The binder, a nanobody, covers a largely helical surface on a DUF1330 domain-containing protein from Pseudomonadota. Two stretches of the target chain come together there, presenting leucine, proline and alanine side chains among several acidic residues.

Target sequence: MPAYMISWVRVEDTEVHSKDYLPNAHAILTRHGGKALSIIDNLEATEGNLPDGRFILMEFPTKAHAEGFYNDEEYQPLKALRHTISNSDMAIFDEGLVA

Starting nanobody: QVQLVESGGGMVQPGGSLRLSCAASGFTGEDYWWSWVRRAPGKGPEWVSVIFLRTGAKSYADSVEGRFTISRDNAKNTLYLQMNSLKPEDTALYYCARTNMLSDGSLRTYWGQGTQVTVSS

Predicted structure:
Amino acid sequence: MPAYMISWVRVEDTEVHSKDYLPNAHAILTRHGGKALSIIDNLEATEGNLPDGRFILMEFPTKAHAEGFYNDEEYQPLKALRHTISNSDMAIFDEGLVA
Amino acid sequence: QVQLVESGGGMVQPGGSLRLSCAASGFTGEDYWWSWVRRAPGKGPEWVSVIFLRTGAKSYADSVEGRFTISRDNAKNTLYLQMNSLKPEDTALYYCARTNMLSDGSLRTYWGQGTQVTVSS
């Protein structure tokens, strides 16, 4: 069953993010079969409150692929970089998917 | 031919300090990052610290932040890890690793042989 990752990302250092994080993170994401399905810079809430930032919806072949990406040893330095130059809210799930 | 050579390991008492060095040669290209990775006895690899070449940005694992400092000497093509306030749990084989993006967009990591750090009383 496919797995999904949702996130809202607020970048504080756009130069480091675009030059050091994104190209390298994309290479690792692709290695694990991940694909961005939606990227929205300002997802407007229809009702209630949503986190600020760029909304990203990603799909992986399975939850194991998504966890493989997040826990990849080469990704850990990039994850740490992301934490110093941005804030994000994210979740990975493959449960509750309705056919 | 690409080479990474670590040095500076040794035995030290808890609370002590060591400085690791990693001399690089044969690398070409500019889109890469240098890191320290350690492997404790019976455990898998754990990244420790990284420096990114394009901007000089640095990051540390939570377990070492505030105690370890990564730095680079561009003229000597050498990466350093200053380790202070060492603890027994820092005992590990420390590897220097350098990751480049290849022309096809994939990543390739080159590893040194490792240098042993042992913290015990």

Numbering runs sequentially along each chain and follows no antibody scheme. On the target, one stretch of the site spans V16 to I28 and the other E73 to L81. All structures and outcomes here are computed predictions, untested at the bench. Each round alters the current lead, the best design so far, beginning with the starting nanobody.

## Round 1: S59Y

S59Y scores below the starting design. The binder's framework serine lies against target A80, and with tyrosine there the complex cannot be modelled reliably. A ring may need more room than this close approach to a helix allows.

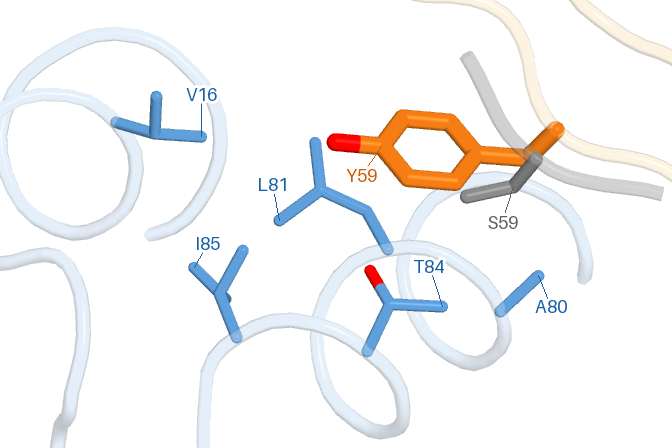
S59Y near target A80, L81 and T84, with the old side chain gray, the new one orange and target residues blue. Here and below, any dashes link polar atoms that lie close in one sampled model; the text follows the consensus of the predictions, so the two can differ.

## Round 2: R54S/T55S

R54S/T55S, in CDR2, is expected to enhance affinity and becomes the current lead. Binder R54 rests against target K19, whereas S54 only grazes target D20. At position 55, serine keeps threonine's hydrogen bond to D20 but gives up its packing against target V16 and D20. Removing a positive charge from beside a lysine may help, although the two substitutions cannot be judged separately.

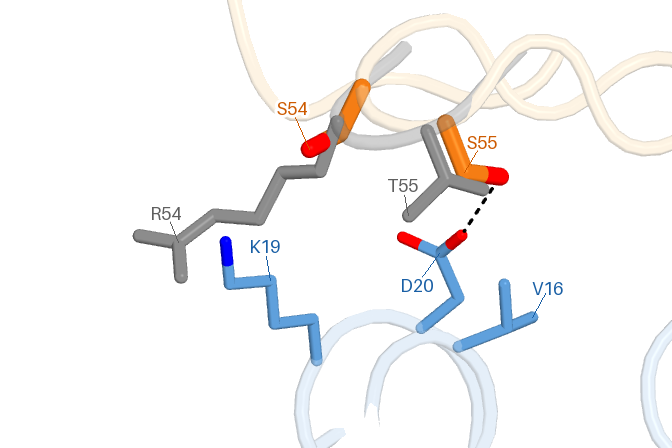
R54S/T55S with target V16, K19 and D20.

## Round 3: W33M

W33M, in CDR1, scores below the current lead. The tryptophan spans target N24, P77 and L78, linking both stretches of the site, while the methionine variant has no dependable placement. A flexible chain probably makes a poor replacement for a flat aromatic face.

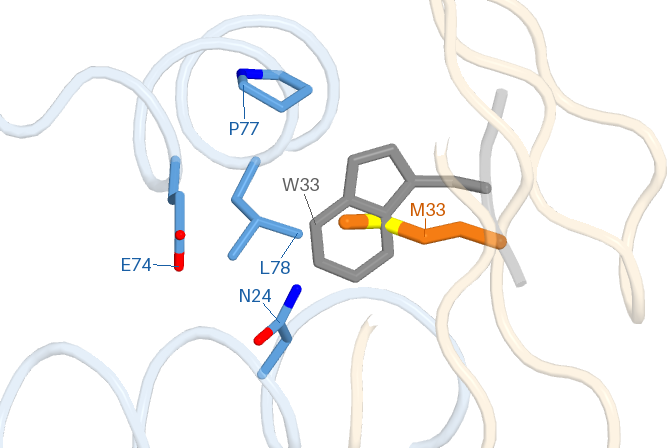
W33M beside target N24, E74, P77 and L78.

## Round 4: V50I/G105H

Together, V50I/G105H are expected to reduce affinity. In the current lead, V50 of CDR2 sits on target P77, and G105 of CDR3 just brushes target A27. Both substitutions add bulk near the target, but the resulting arrangement is uncertain and either could be responsible.

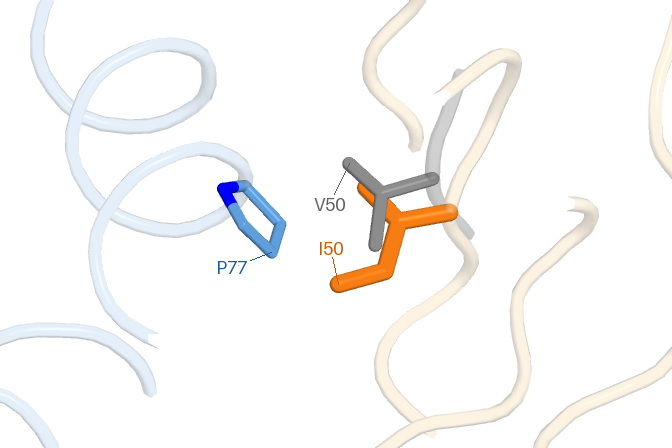
V50I next to target P77.

## Round 5: L107T

With L107T in CDR3, the design scores below the current lead. Leucine makes a hydrophobic contact with target A27 and I28. Threonine is shorter and partly polar, so it plausibly covers that patch less well, though its own contacts cannot be assigned.

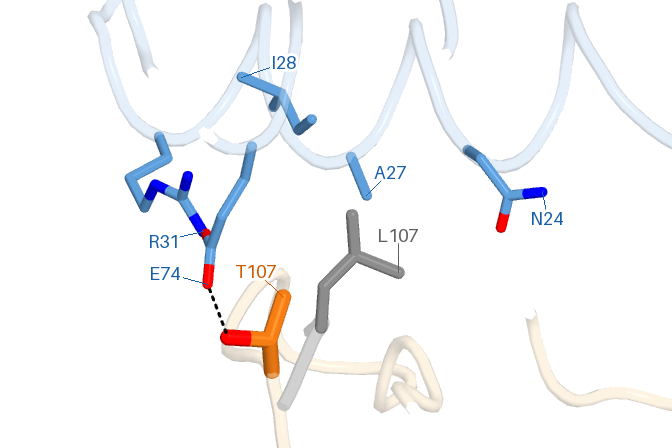
L107T with target N24, A27, I28 and R31.

## Round 6: S54D

S54D is expected to reduce affinity. Serine's glancing contact with target D20 gives way to an aspartate with no consistent partner, and binder W33 also loses its packing against target P77. Repulsion between the new carboxylate and D20 is a reasonable explanation.

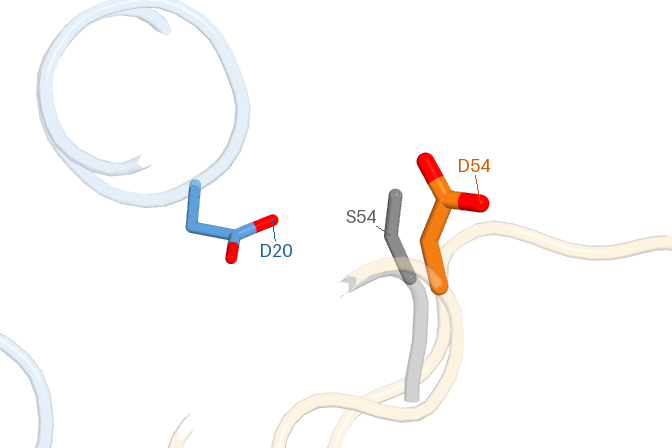
S54D and target D20.

## Round 7: F52L

F52L scores far below the current lead. This CDR2 phenylalanine lies across target D20, L78 and L81, and the leucine variant finds no convincing binding mode. Leucine is also hydrophobic, so the ring's shape and reach seem to matter.

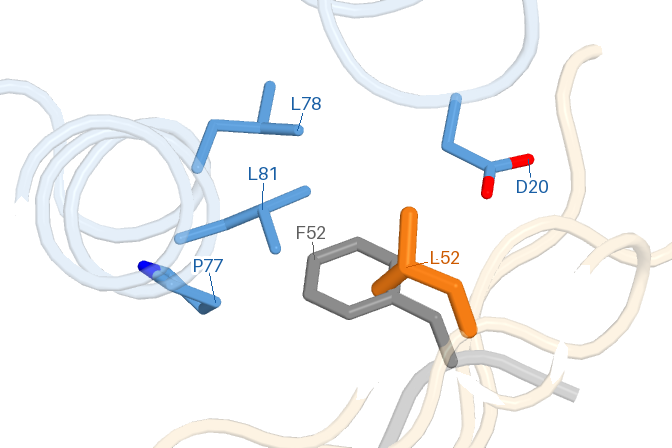
F52L among target D20, P77, L78 and L81.

## Round 8: F52R

F52R is expected to reduce affinity sharply. It puts a flexible, charged side chain where the ring meets target L78 and L81, and the complex becomes poorly defined. Arginine could in principle pair with target D20, but that apparently cannot make up for the lost nonpolar fit.

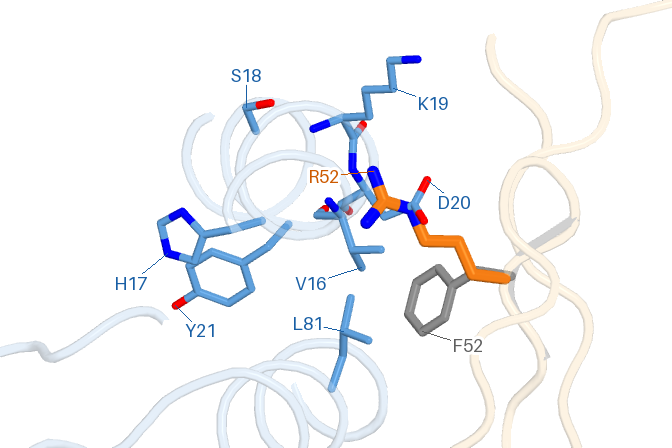
F52R, laid onto the earlier design's pose, near target K19, D20, Y21 and L81.

## Round 9: F52R/R108H

The pair F52R/R108H scores far below the current lead. Along with the ring that meets target D20, L78 and L81, it replaces a CDR3 arginine that only skims target E74. No trustworthy geometry emerges. F52R alone suffices for a large loss, so this says little about R108H except that it offers no rescue.

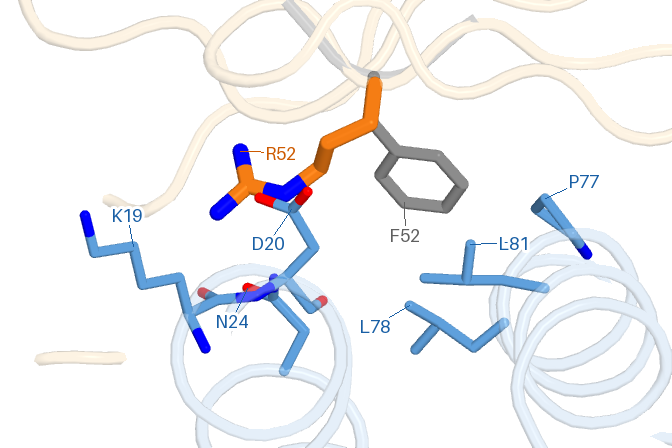
F52R, superimposed on the earlier design's pose, with target D20, N24, L78 and L81.

## Round 10: F52Y

F52Y is expected to reduce affinity greatly. Tyrosine retains the ring that serves target D20, L78 and L81 and adds only a hydroxyl, yet the binder can no longer be placed with confidence. The ring's tip may sit somewhere too tight or too nonpolar for that group.

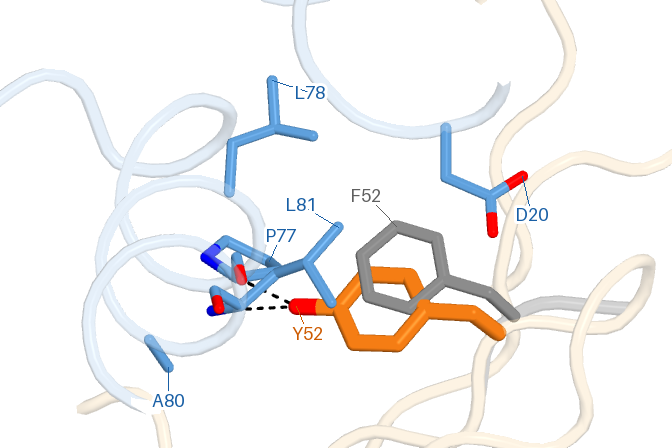
F52Y with target D20, P77, L78, A80 and L81.

## Round 11: S55T/T109L

S55T/T109L scores far below the current lead. Both original hydroxyls make hydrogen bonds, binder S55 to target D20 and T109 of CDR3 to target E74; the variant's contacts are unresolved. Threonine at 55 bonds to D20 in the starting design, whereas a leucine side chain cannot bond to E74. That makes T109L the likelier cause, without isolating it.

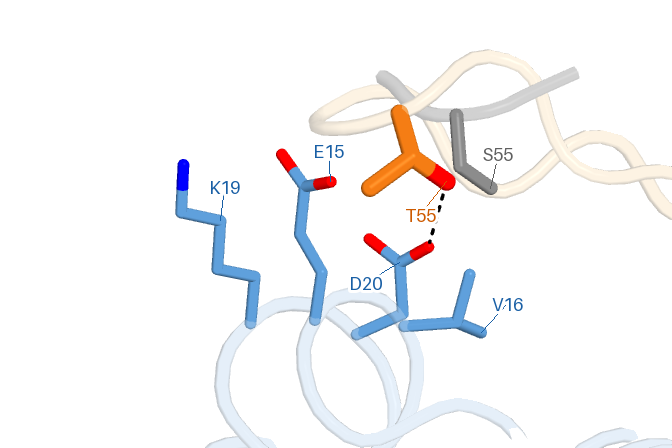
S55T near target E15, V16, K19 and D20.

## Round 12: L107Q

A large reduction in affinity is expected from L107Q. Glutamine has the length to reach target A27 and I28, as leucine does, but the variant yields no credible complex. Its polar amide is presumably a poor partner for these hydrocarbon side chains.

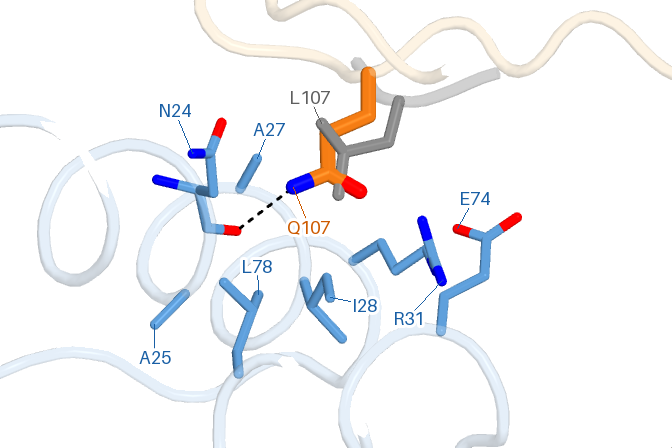
L107Q beside target N24, A27, I28 and R31.

## Round 13: S55H/S59H

S55H/S59H scores far below the current lead. Imidazole rings replace two small serines, one bonded to target D20 and the other lying against target A80, and the binder's position becomes uncertain. Crowding at 59 would agree with S59Y, but disruption of the hydrogen bond at 55 could matter as much.

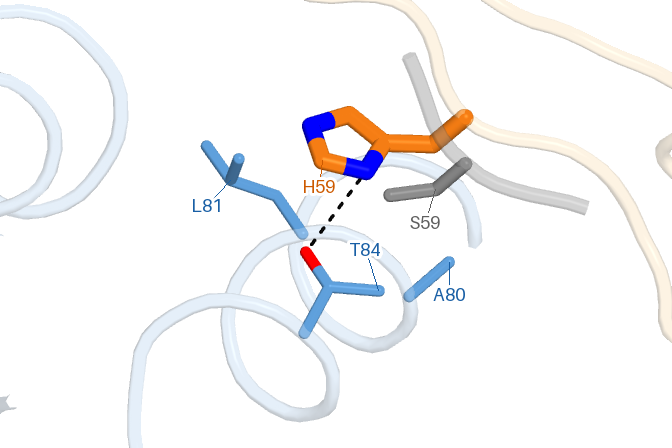
S59H with target A80, L81 and T84.

## Round 14: W33Y/M101Y

W33Y/M101Y is expected to reduce affinity. Binder Y33 keeps tryptophan's contacts with target N24, P77 and L78 and adds a hydrogen bond to the backbone of target E74. In CDR3, methionine's packing against target P23 and N24 dwindles to a light touch with tyrosine. The contacts point to position 101 as the cost, though the pair alone cannot establish that.

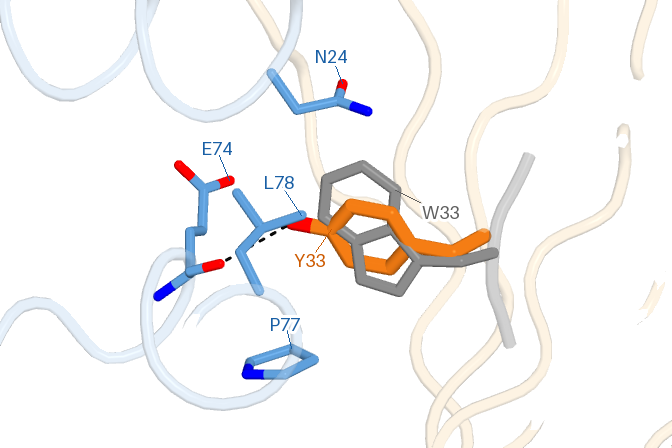
W33Y among target N24, E74, P77 and L78.

## Round 15: Y32G

Y32G scores above the current lead and is carried forward alongside R54S/T55S. Neither tyrosine nor glycine at this CDR1 position makes a persistent contact with the target, so the contacts do not explain the gain. An effect on loop conformation is possible but speculative.

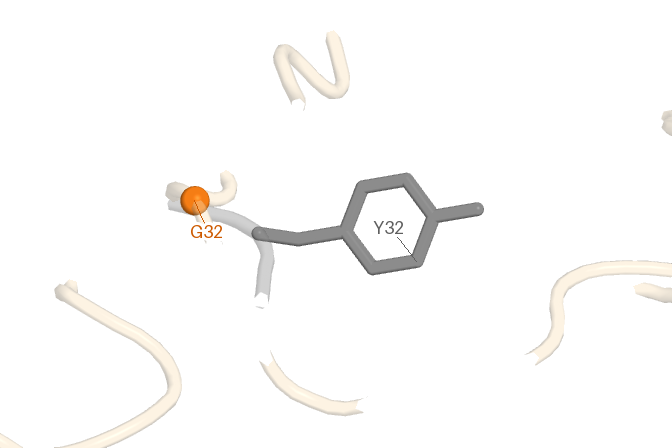
Y32G, with no target residue close enough to be drawn.

## Round 16: L107Y

L107Y scores far below the current lead. Leucine fits against target A27 and I28, while the tyrosine variant has no well-defined orientation on the target. Taken with threonine and glutamine, this suggests that the patch needs a side chain both nonpolar and moderate in size.

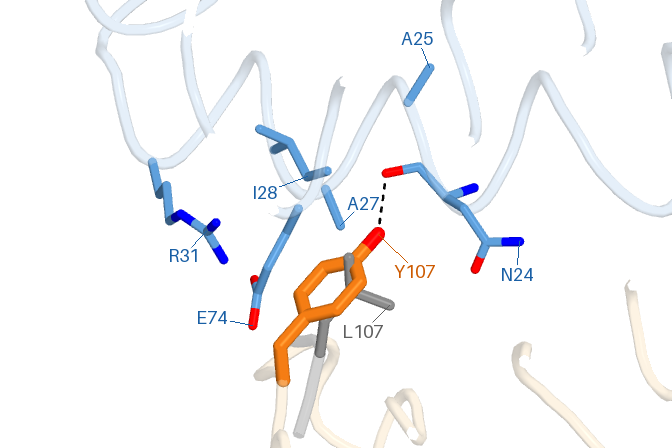
L107Y near target N24, A27, I28 and R31.

## Round 17: W33Y

On its own, W33Y is expected to enhance affinity, and it joins the current lead. Tyrosine covers target N24, P77 and L78 as tryptophan does, and gains the hydrogen bond to the target's E74 backbone. Keeping an aromatic face while adding a polar anchor probably accounts for the gain. This strengthens the case against M101Y in round 14, although the binder now also carries Y32G.

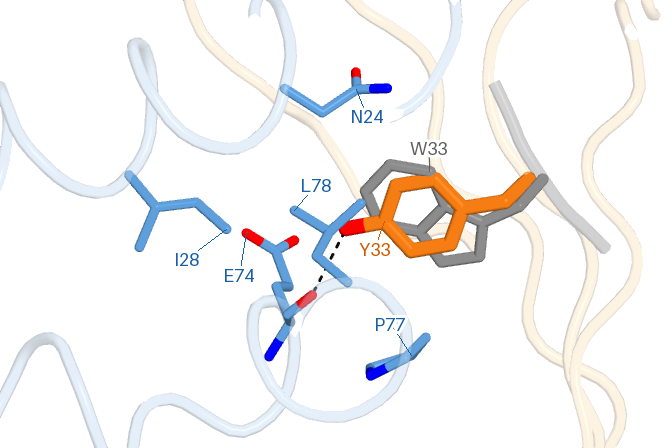
W33Y with target N24, I28, E74, P77 and L78.

## Round 18: V50I

V50I alone scores below the current lead. Isoleucine still sits on target P77, but the surrounding contacts shift. Binder A57 meets target V16, and hydrogen bonds form from the binder's W47 backbone to target E73 and from binder S59 to the target's P77 backbone. Meanwhile binder Y33 loses its bond to target E74 and its packing against P77 and L78. The extra carbon seems to reseat the interface at Y33's expense.

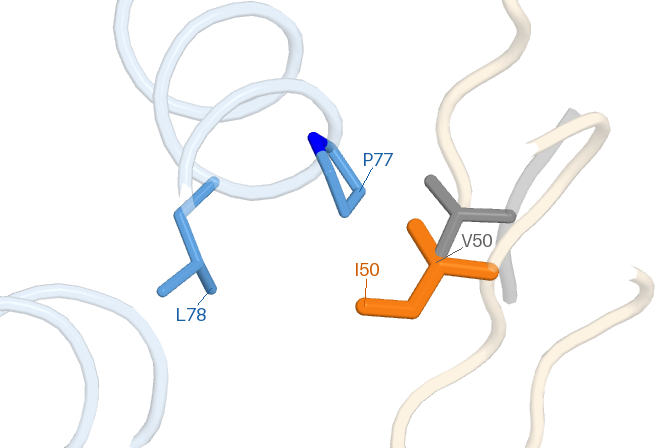
V50I beside target P77 and L78.

## Round 19: F52W

F52W is expected to reduce affinity by a wide margin. The indole keeps phenylalanine's contacts with target D20, L78 and L81 and also reaches P77. However, binder Y33 no longer packs against target P77 and L78, and binder S59 leaves target A80. The larger ring appears to gain its contact by displacing its neighbours.

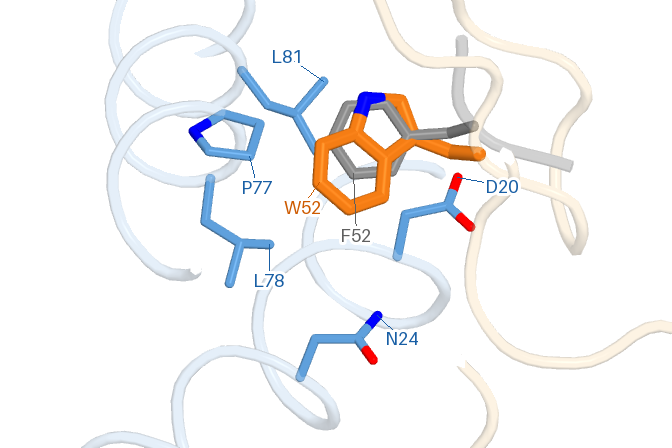
F52W among target D20, N24, P77, L78 and L81.

## The best design and what the target favors

The best design comes from round 17 and carries Y32G/W33Y/R54S/T55S. It scores far above the start, and its interface is predicted with moderate confidence.

Final nanobody: QVQLVESGGGMVQPGGSLRLSCAASGFTGEDGYWSWVRRAPGKGPEWVSVIFLSSGAKSYADSVEGRFTISRDNAKNTLYLQMNSLKPEDTALYYCARTNMLSDGSLRTYWGQGTQVTVSS

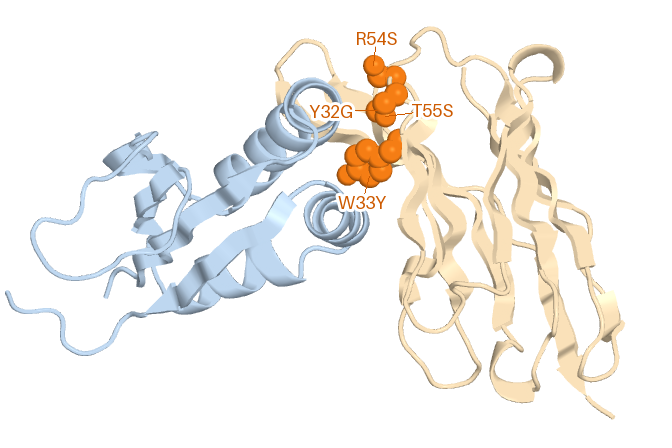
The whole final complex, with the target pale blue, the binder pale orange and side chains that differ from the start as orange spheres.

The predictions favor a closely fitted aromatic centre over target P77, L78 and L81. Binder position 52 prefers phenylalanine, with leucine, arginine, tyrosine and tryptophan all scoring far below it. Position 33 does best with tyrosine, which both packs and bonds to the target backbone, and position 50 with valine rather than isoleucine. Over target A27 and I28, binder position 107 favors leucine above shorter, polar or aromatic replacements.

Around this centre, the favored design offers small hydroxyl side chains to the target's acids, S55 to D20 and T109 to E74, and keeps M101 against target P23, though the evidence for all three comes from paired substitutions. Serine suits binder positions 54 and 59, and glycine is preferred at 32 for no evident interface reason. Framework P45 and W47 cover target E73, Q76, P77 and A80, but are never varied.

The predictions argue against a negative charge beside target D20, a ring against target A80, and extra bulk at the centre that gains new contacts by sacrificing those of binder Y33.